Student: The target is ribonuclease VapC from Sphingomonas: MSAFVDASILVAILARESDYIEQNDRLLSHDHLLWSPISRWETIGGVARATRYGDALSAEIADAFAQENGFDMVQIGEAEARIASEAHRRYGKGRHDAKLNMGDCFAYACARTNNATLLYKGDDFARTDLR

The starting binder is: GALKRYIANYVEDIREAMRQAREARRRRPSPEAERALRFLRRALREVRRALDDVDDDVDFDPPLTYRLTRIRARAYRKLPEAERAAR

Every structure and every change in binding discussed here is a prediction, not a measurement.

If you tried Y6E in the binder, what outcome would you anticipate?

Tutor: A decline in predicted binding. An aromatic ring in the binder's first helix gives way to a charged carboxylate. Neither this design nor the starting binder can be placed reliably on the target, so contacts cannot explain the result.

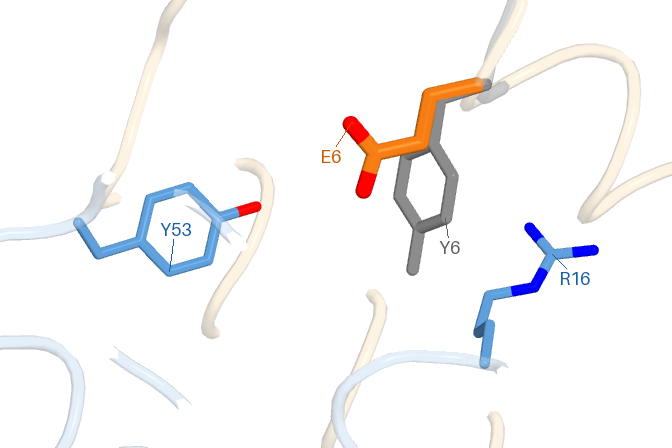
Y6E is shown near target Arg16 and Tyr53 (blue), with the old side chain gray, the new one orange, and the parent laid onto the new pose. Here and below, any dashes link polar atoms that lie close in one sampled model; the description keeps to bonds found in a majority of the models.

Student: Would you keep the R74K variant or drop it?

Tutor: Either way; predicted binding hardly shifts. Lysine preserves the positive charge at this spot in the third helix, which may be why. The placement remains uncertain, and the starting binder stays as the parent sequence, the one each new design is built on.

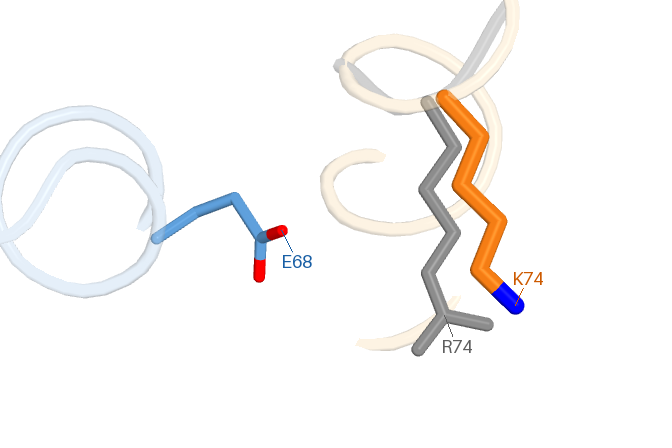
R74K is shown with target Glu68.

Student: Is this binder improved by T69W+R70Y?

Tutor: It appears not; modelled binding worsens. The pair puts bulky aromatics side by side in the third helix and removes a positive charge. With no dependable pose and both substitutions made together, neither can be singled out.

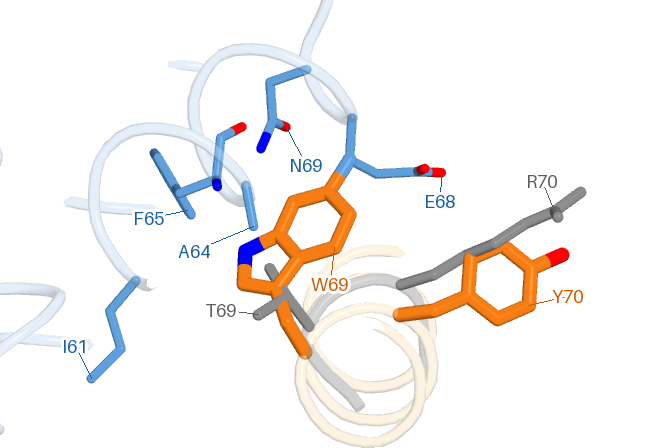
T69W+R70Y is shown with target Ile61, Ala64, Phe65, Glu68 and Asn69.

Student: What would you anticipate from A2M+L79Q?

Tutor: Weaker predicted binding. The first helix gains a longer nonpolar side chain, while the third trades a nonpolar one for an amide. The complex is too uncertain to show a cause.

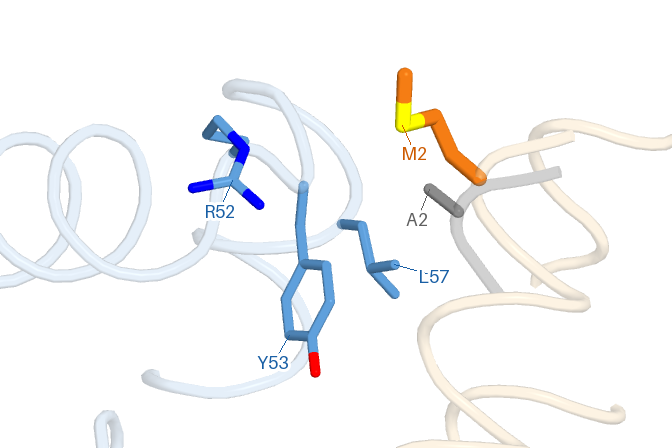
A2M is shown with target Arg52, Tyr53 and Leu57.

Student: Would you keep Y6I or drop it?

Tutor: Drop it; binding is predicted to suffer. There are no trustworthy contacts to compare, but both glutamate and isoleucine fall short here, suggesting that the ring of binder Tyr6 offers something beyond being hydrophobic.

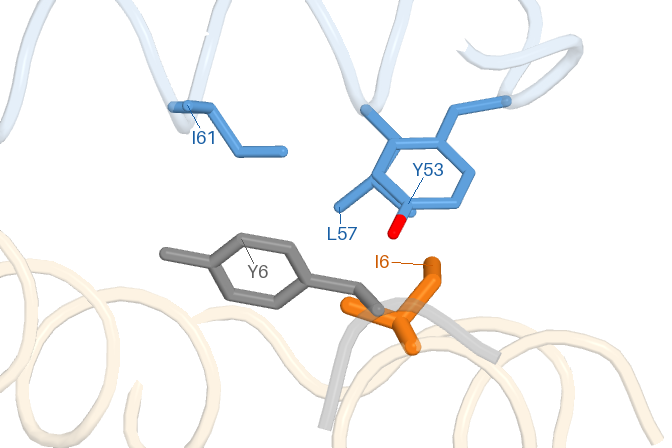
Y6I is shown with target Tyr53, Leu57 and Ile61.

Student: Does R70K improve the binder?

Tutor: Apparently not; the prediction is about the same. This design does settle into a pose, with Lys70 of the third helix against target Glu68. Either positive side chain plausibly suits that acidic neighbour. The parent sequence keeps Arg70.

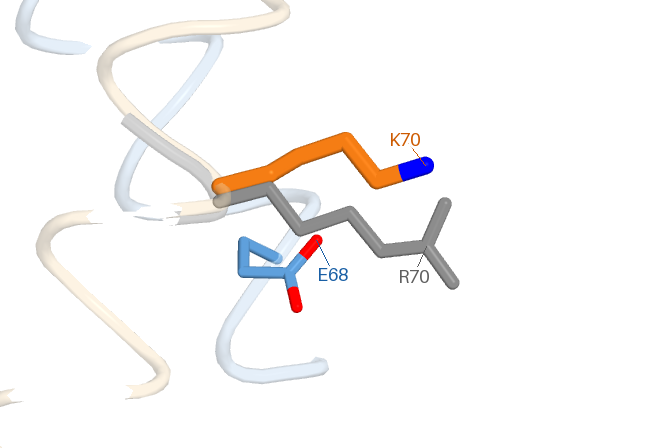
R70K is shown with target Glu68.

Student: If you tried Y6I+D59I, what would you expect?

Tutor: A decline in computed binding. Besides losing Tyr6, the binder swaps an acidic loop residue for a hydrophobic one, and no clear pose emerges. Y6I is unfavorable alone, so D59I need not be to blame.

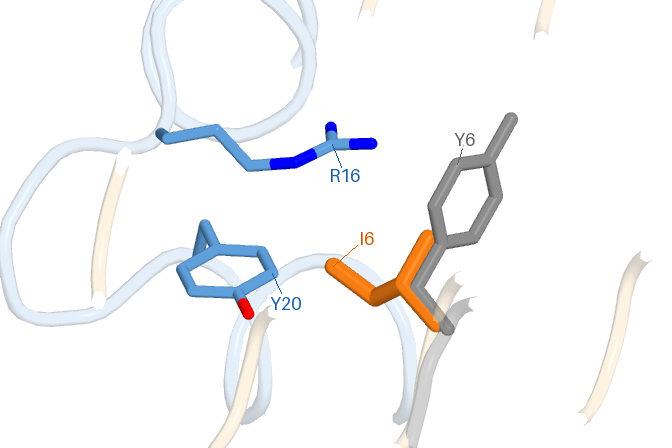
Y6I is shown near target Arg16 and Tyr20, with the parent laid onto the new pose.

Student: Is F60D+Y76L one to keep or to drop?

Tutor: Drop it; predicted binding suffers. The binder loses aromatic rings from a loop and from the third helix, the former replaced by a charge. Without a reliable placement, contacts cannot say which matters.

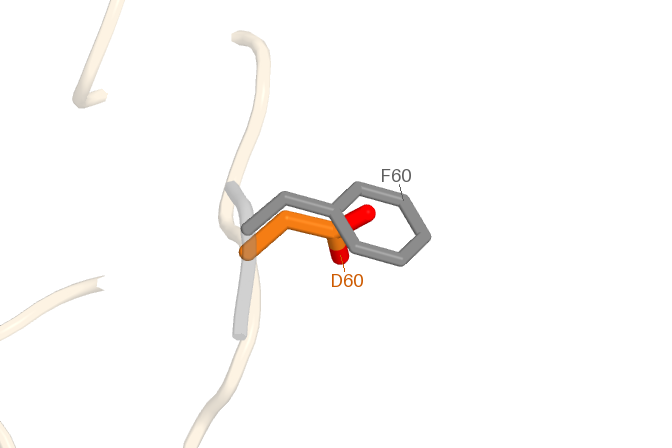
F60D is shown with the parent laid onto the new pose and no target residue close enough to draw.

Student: Is the binder improved by D13Q?

Tutor: It appears not; binding is predicted to worsen. This first-helix side chain grows longer and loses its negative charge. The charge may be useful, though the pose is too doubtful to identify a partner.

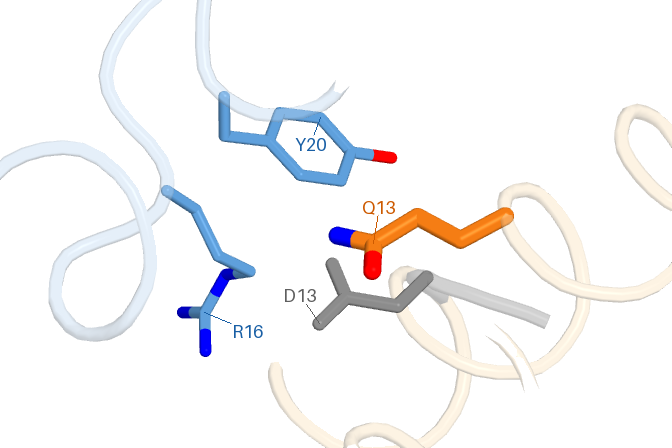
D13Q is shown with target Arg16 and Tyr20.

Student: What outcome would you anticipate for L3S?

Tutor: A predicted decline. Serine is smaller than leucine and less inclined to form a helix, so it might loosen the start of the first helix. No dependable contacts are available to support that inference.

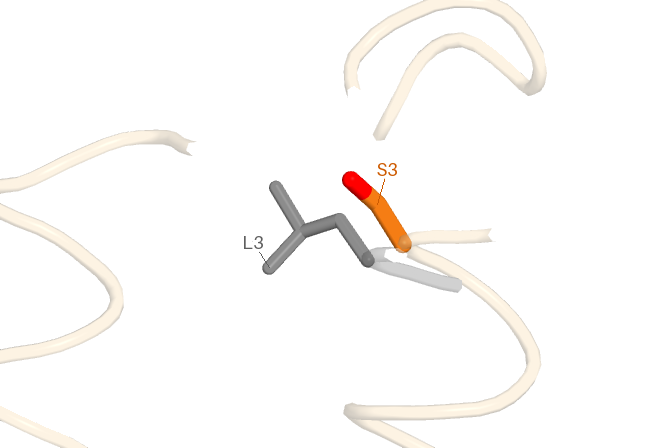
L3S is shown with the parent laid onto the new pose and no target residue within drawing range.

Student: Would you keep or drop T65K?

Tutor: Drop it; modelled binding weakens. A compact residue in the third helix becomes long and positively charged, but the binder's position is unresolved, and so is the reason.

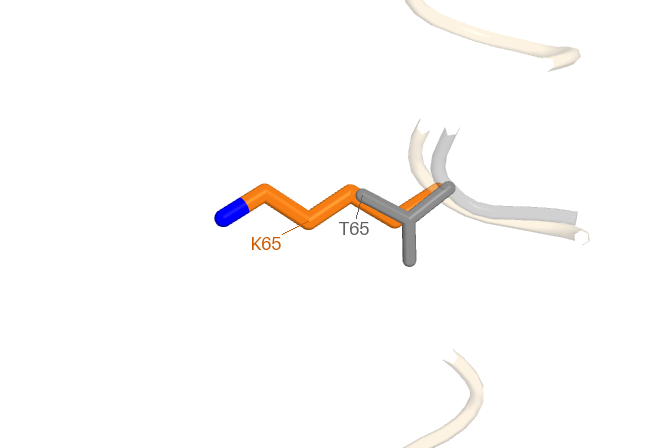
T65K is shown with the parent laid onto the new pose and no target residue near enough to include.

Student: Does D13E improve this binder?

Tutor: It appears so; predicted binding improves. Where the parent has no settled pose, binder Glu13 lies against target Arg16 and Tyr20 and forms a salt bridge with Arg16. Glutamine has similar reach and aspartate the same charge, so the position seems to need both properties. This design becomes the parent sequence.

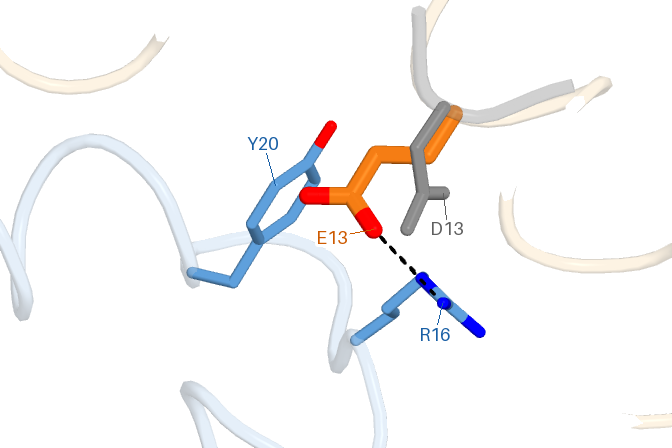
D13E is shown with target Arg16 and Tyr20.

Student: If you tried P62K+P80S, what would you anticipate?

Tutor: A large improvement in predicted binding. Both positions are in the third helix. Binder Pro62 rests against target Glu60, and Lys62 keeps that contact while adding a salt bridge. Binder Pro80 only grazes target Asp25, whereas Ser80 hydrogen-bonds to it.

Elsewhere, binder Arg70 gains a salt bridge with target Glu68, binder Arg74 meets the same residue, and binder Gln20 reaches target Ile21, although binder Glu13 loses its salt bridge. Better partners for the target's acids may explain the gain, as may removing prolines from a helix, but neither substitution can take the credit alone. Both enter the parent sequence.

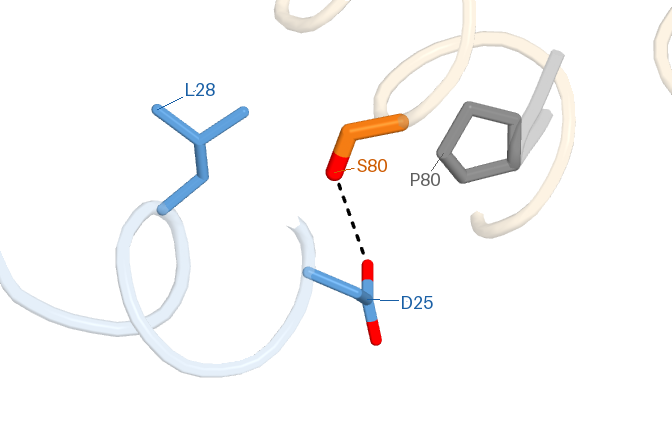
P80S is shown with target Asp25 and Leu28.

Student: Would you keep the E13V variant or drop it?

Tutor: Drop it; predicted binding suffers badly. Binder Glu13 touches target Arg16 and Tyr20, while valine retains only Tyr20. Contacts shift along the third helix too, with binder Thr69 leaving target Ile61 and Phe65 for Glu68. Even without a salt bridge, a negative charge near Arg16 seems valuable.

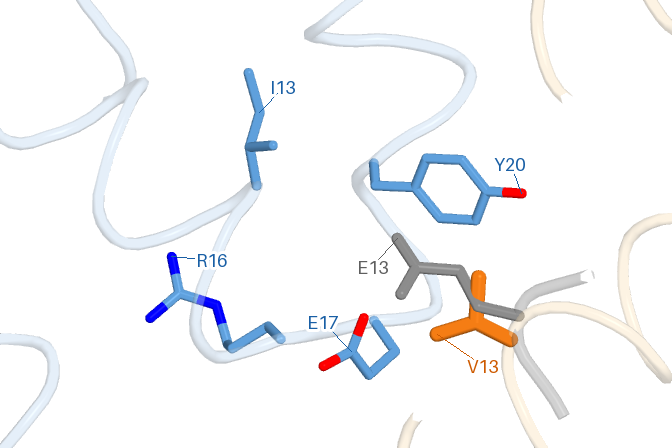
E13V is shown with target Ile13, Arg16, Glu17 and Tyr20.

Student: Is the binder improved by E13W?

Tutor: It appears not; computed binding is far worse. Tryptophan also keeps target Tyr20 and loses Arg16, and binder Arg5 gives up its hydrogen bond to the backbone of target Thr51. A large nonpolar side chain seems no more able to replace the carboxylate than a small one.

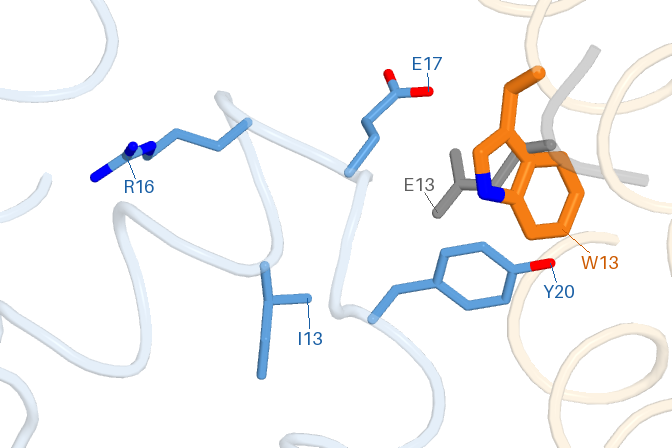
E13W is shown with target Ile13, Arg16, Glu17 and Tyr20.

Student: What would you expect from E12K+D59G?

Tutor: A steep decline in predicted binding. Binder Glu12, in the first helix, just brushes target Arg16, as loop residue Asp59 does target Leu57. Neither replacement holds a lasting contact. Such small losses hardly explain the result. Lysine might repel Arg16, or glycine might slacken the loop, but their effects cannot be separated.

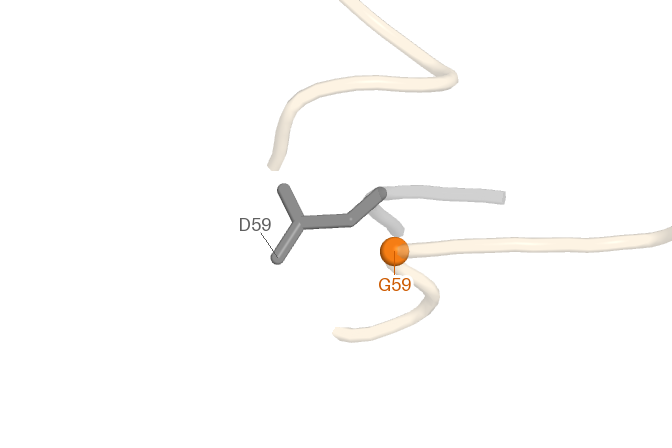
D59G is shown with no target residue close enough to draw.

Student: Would you keep Y76L on its own, or drop it?

Tutor: Keep it; modelled binding improves. Like the tyrosine, binder Leu76 sits against target Tyr20 and Asn24, and it adds a backbone hydrogen bond to Asn24. In the first helix, Asn9 gains a hydrogen bond to target Arg16, and Glu16 gains a salt bridge with that arginine and a hydrogen bond to target Tyr20. Binder Gln20 loses touch with target Ile21.

The smaller side chain may let both helices settle more snugly. Its earlier pairing with F60D involves a different parent as well as a second substitution, which shows how little a combined result says about each part. Leu76 joins the parent sequence.

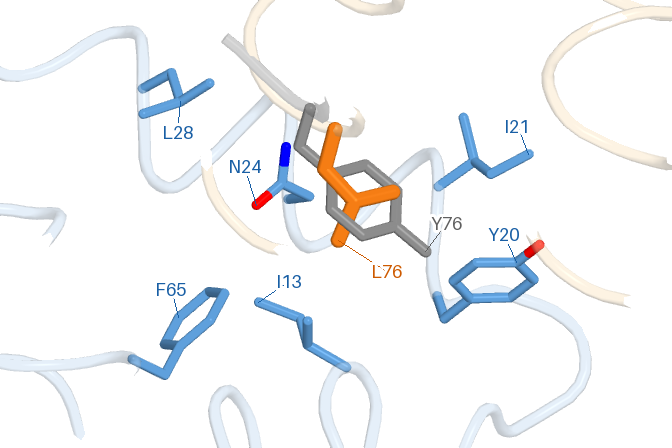
Y76L is shown with target Ile13, Tyr20, Ile21, Asn24, Leu28 and Phe65.

Student: Is this new parent improved by E13V?

Tutor: It appears not; predicted binding worsens sharply. This time valine touches both target Arg16 and Tyr20, as glutamate does, but nearby binder Glu16 loses its salt bridge to Arg16 and its contacts with Tyr20. Merely filling the space seems insufficient to sustain the polar network. The parent sequence keeps Glu13.

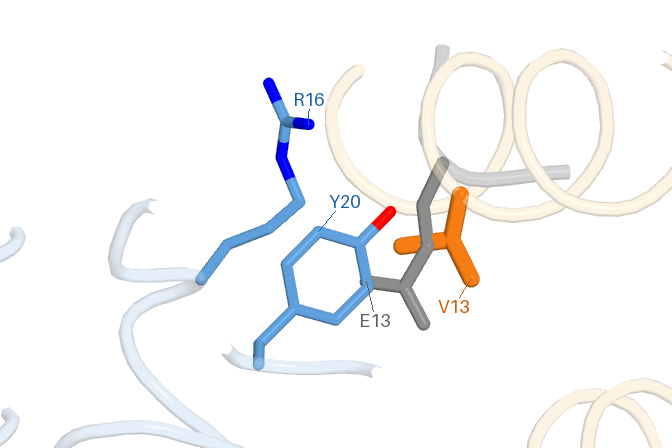
E13V is shown with target Arg16 and Tyr20.

Student: Which design ranks highest overall?

Tutor: The one carrying D13E+P62K+Y76L+P80S, which is predicted to bind far better than the start and has a confidently modelled interface: GALKRYIANYVEEIREAMRQAREARRRRPSPEAERALRFLRRALREVRRALDDVDDDVDFDKPLTYRLTRIRARALRKLSEAERAAR

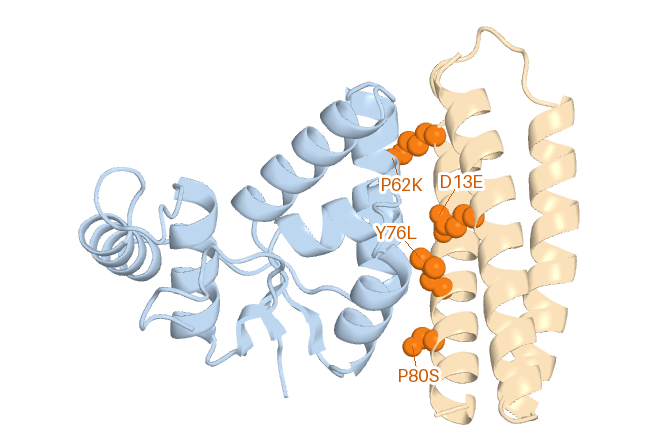
The final complex is shown with the target pale blue, the binder pale orange, and side chains that differ from the start as orange spheres.

Student: What does this target want from a binder?

Tutor: The predictions favor complementary charges around a nonpolar centre. Near target Arg16 and Tyr20, they favor long acidic side chains, binder Glu13 and Glu16, supported by Asn9, with leucine over tyrosine at position 76. The target's acids take positive or hydrogen-bonding partners: binder Lys62 for Glu60, Arg70 and Arg74 for Glu68, and Ser80, Arg84 and Arg87 for Asp25. Lysine does about as well at 70 or 74, at least in the starting binder.

In the centre, the binder's aromatic Tyr6 and Phe60 and compact Thr65 and Thr69 cover the patch formed by target Tyr53, Leu57, Ile61 and Phe65, while binder Arg5 and Arg72 hydrogen-bond to the target's backbone. Of these, only Tyr6 and Thr65 are backed by single substitutions.

The predictions argue against shortening or neutralizing binder Glu13, removing the ring at position 6, or placing serine at 3 or lysine at 65. On the less specific evidence of paired substitutions, they also favor avoiding prolines at 62 and 80, avoiding bulky aromatics at 69 and 70, and retaining the acids at 12 and 59.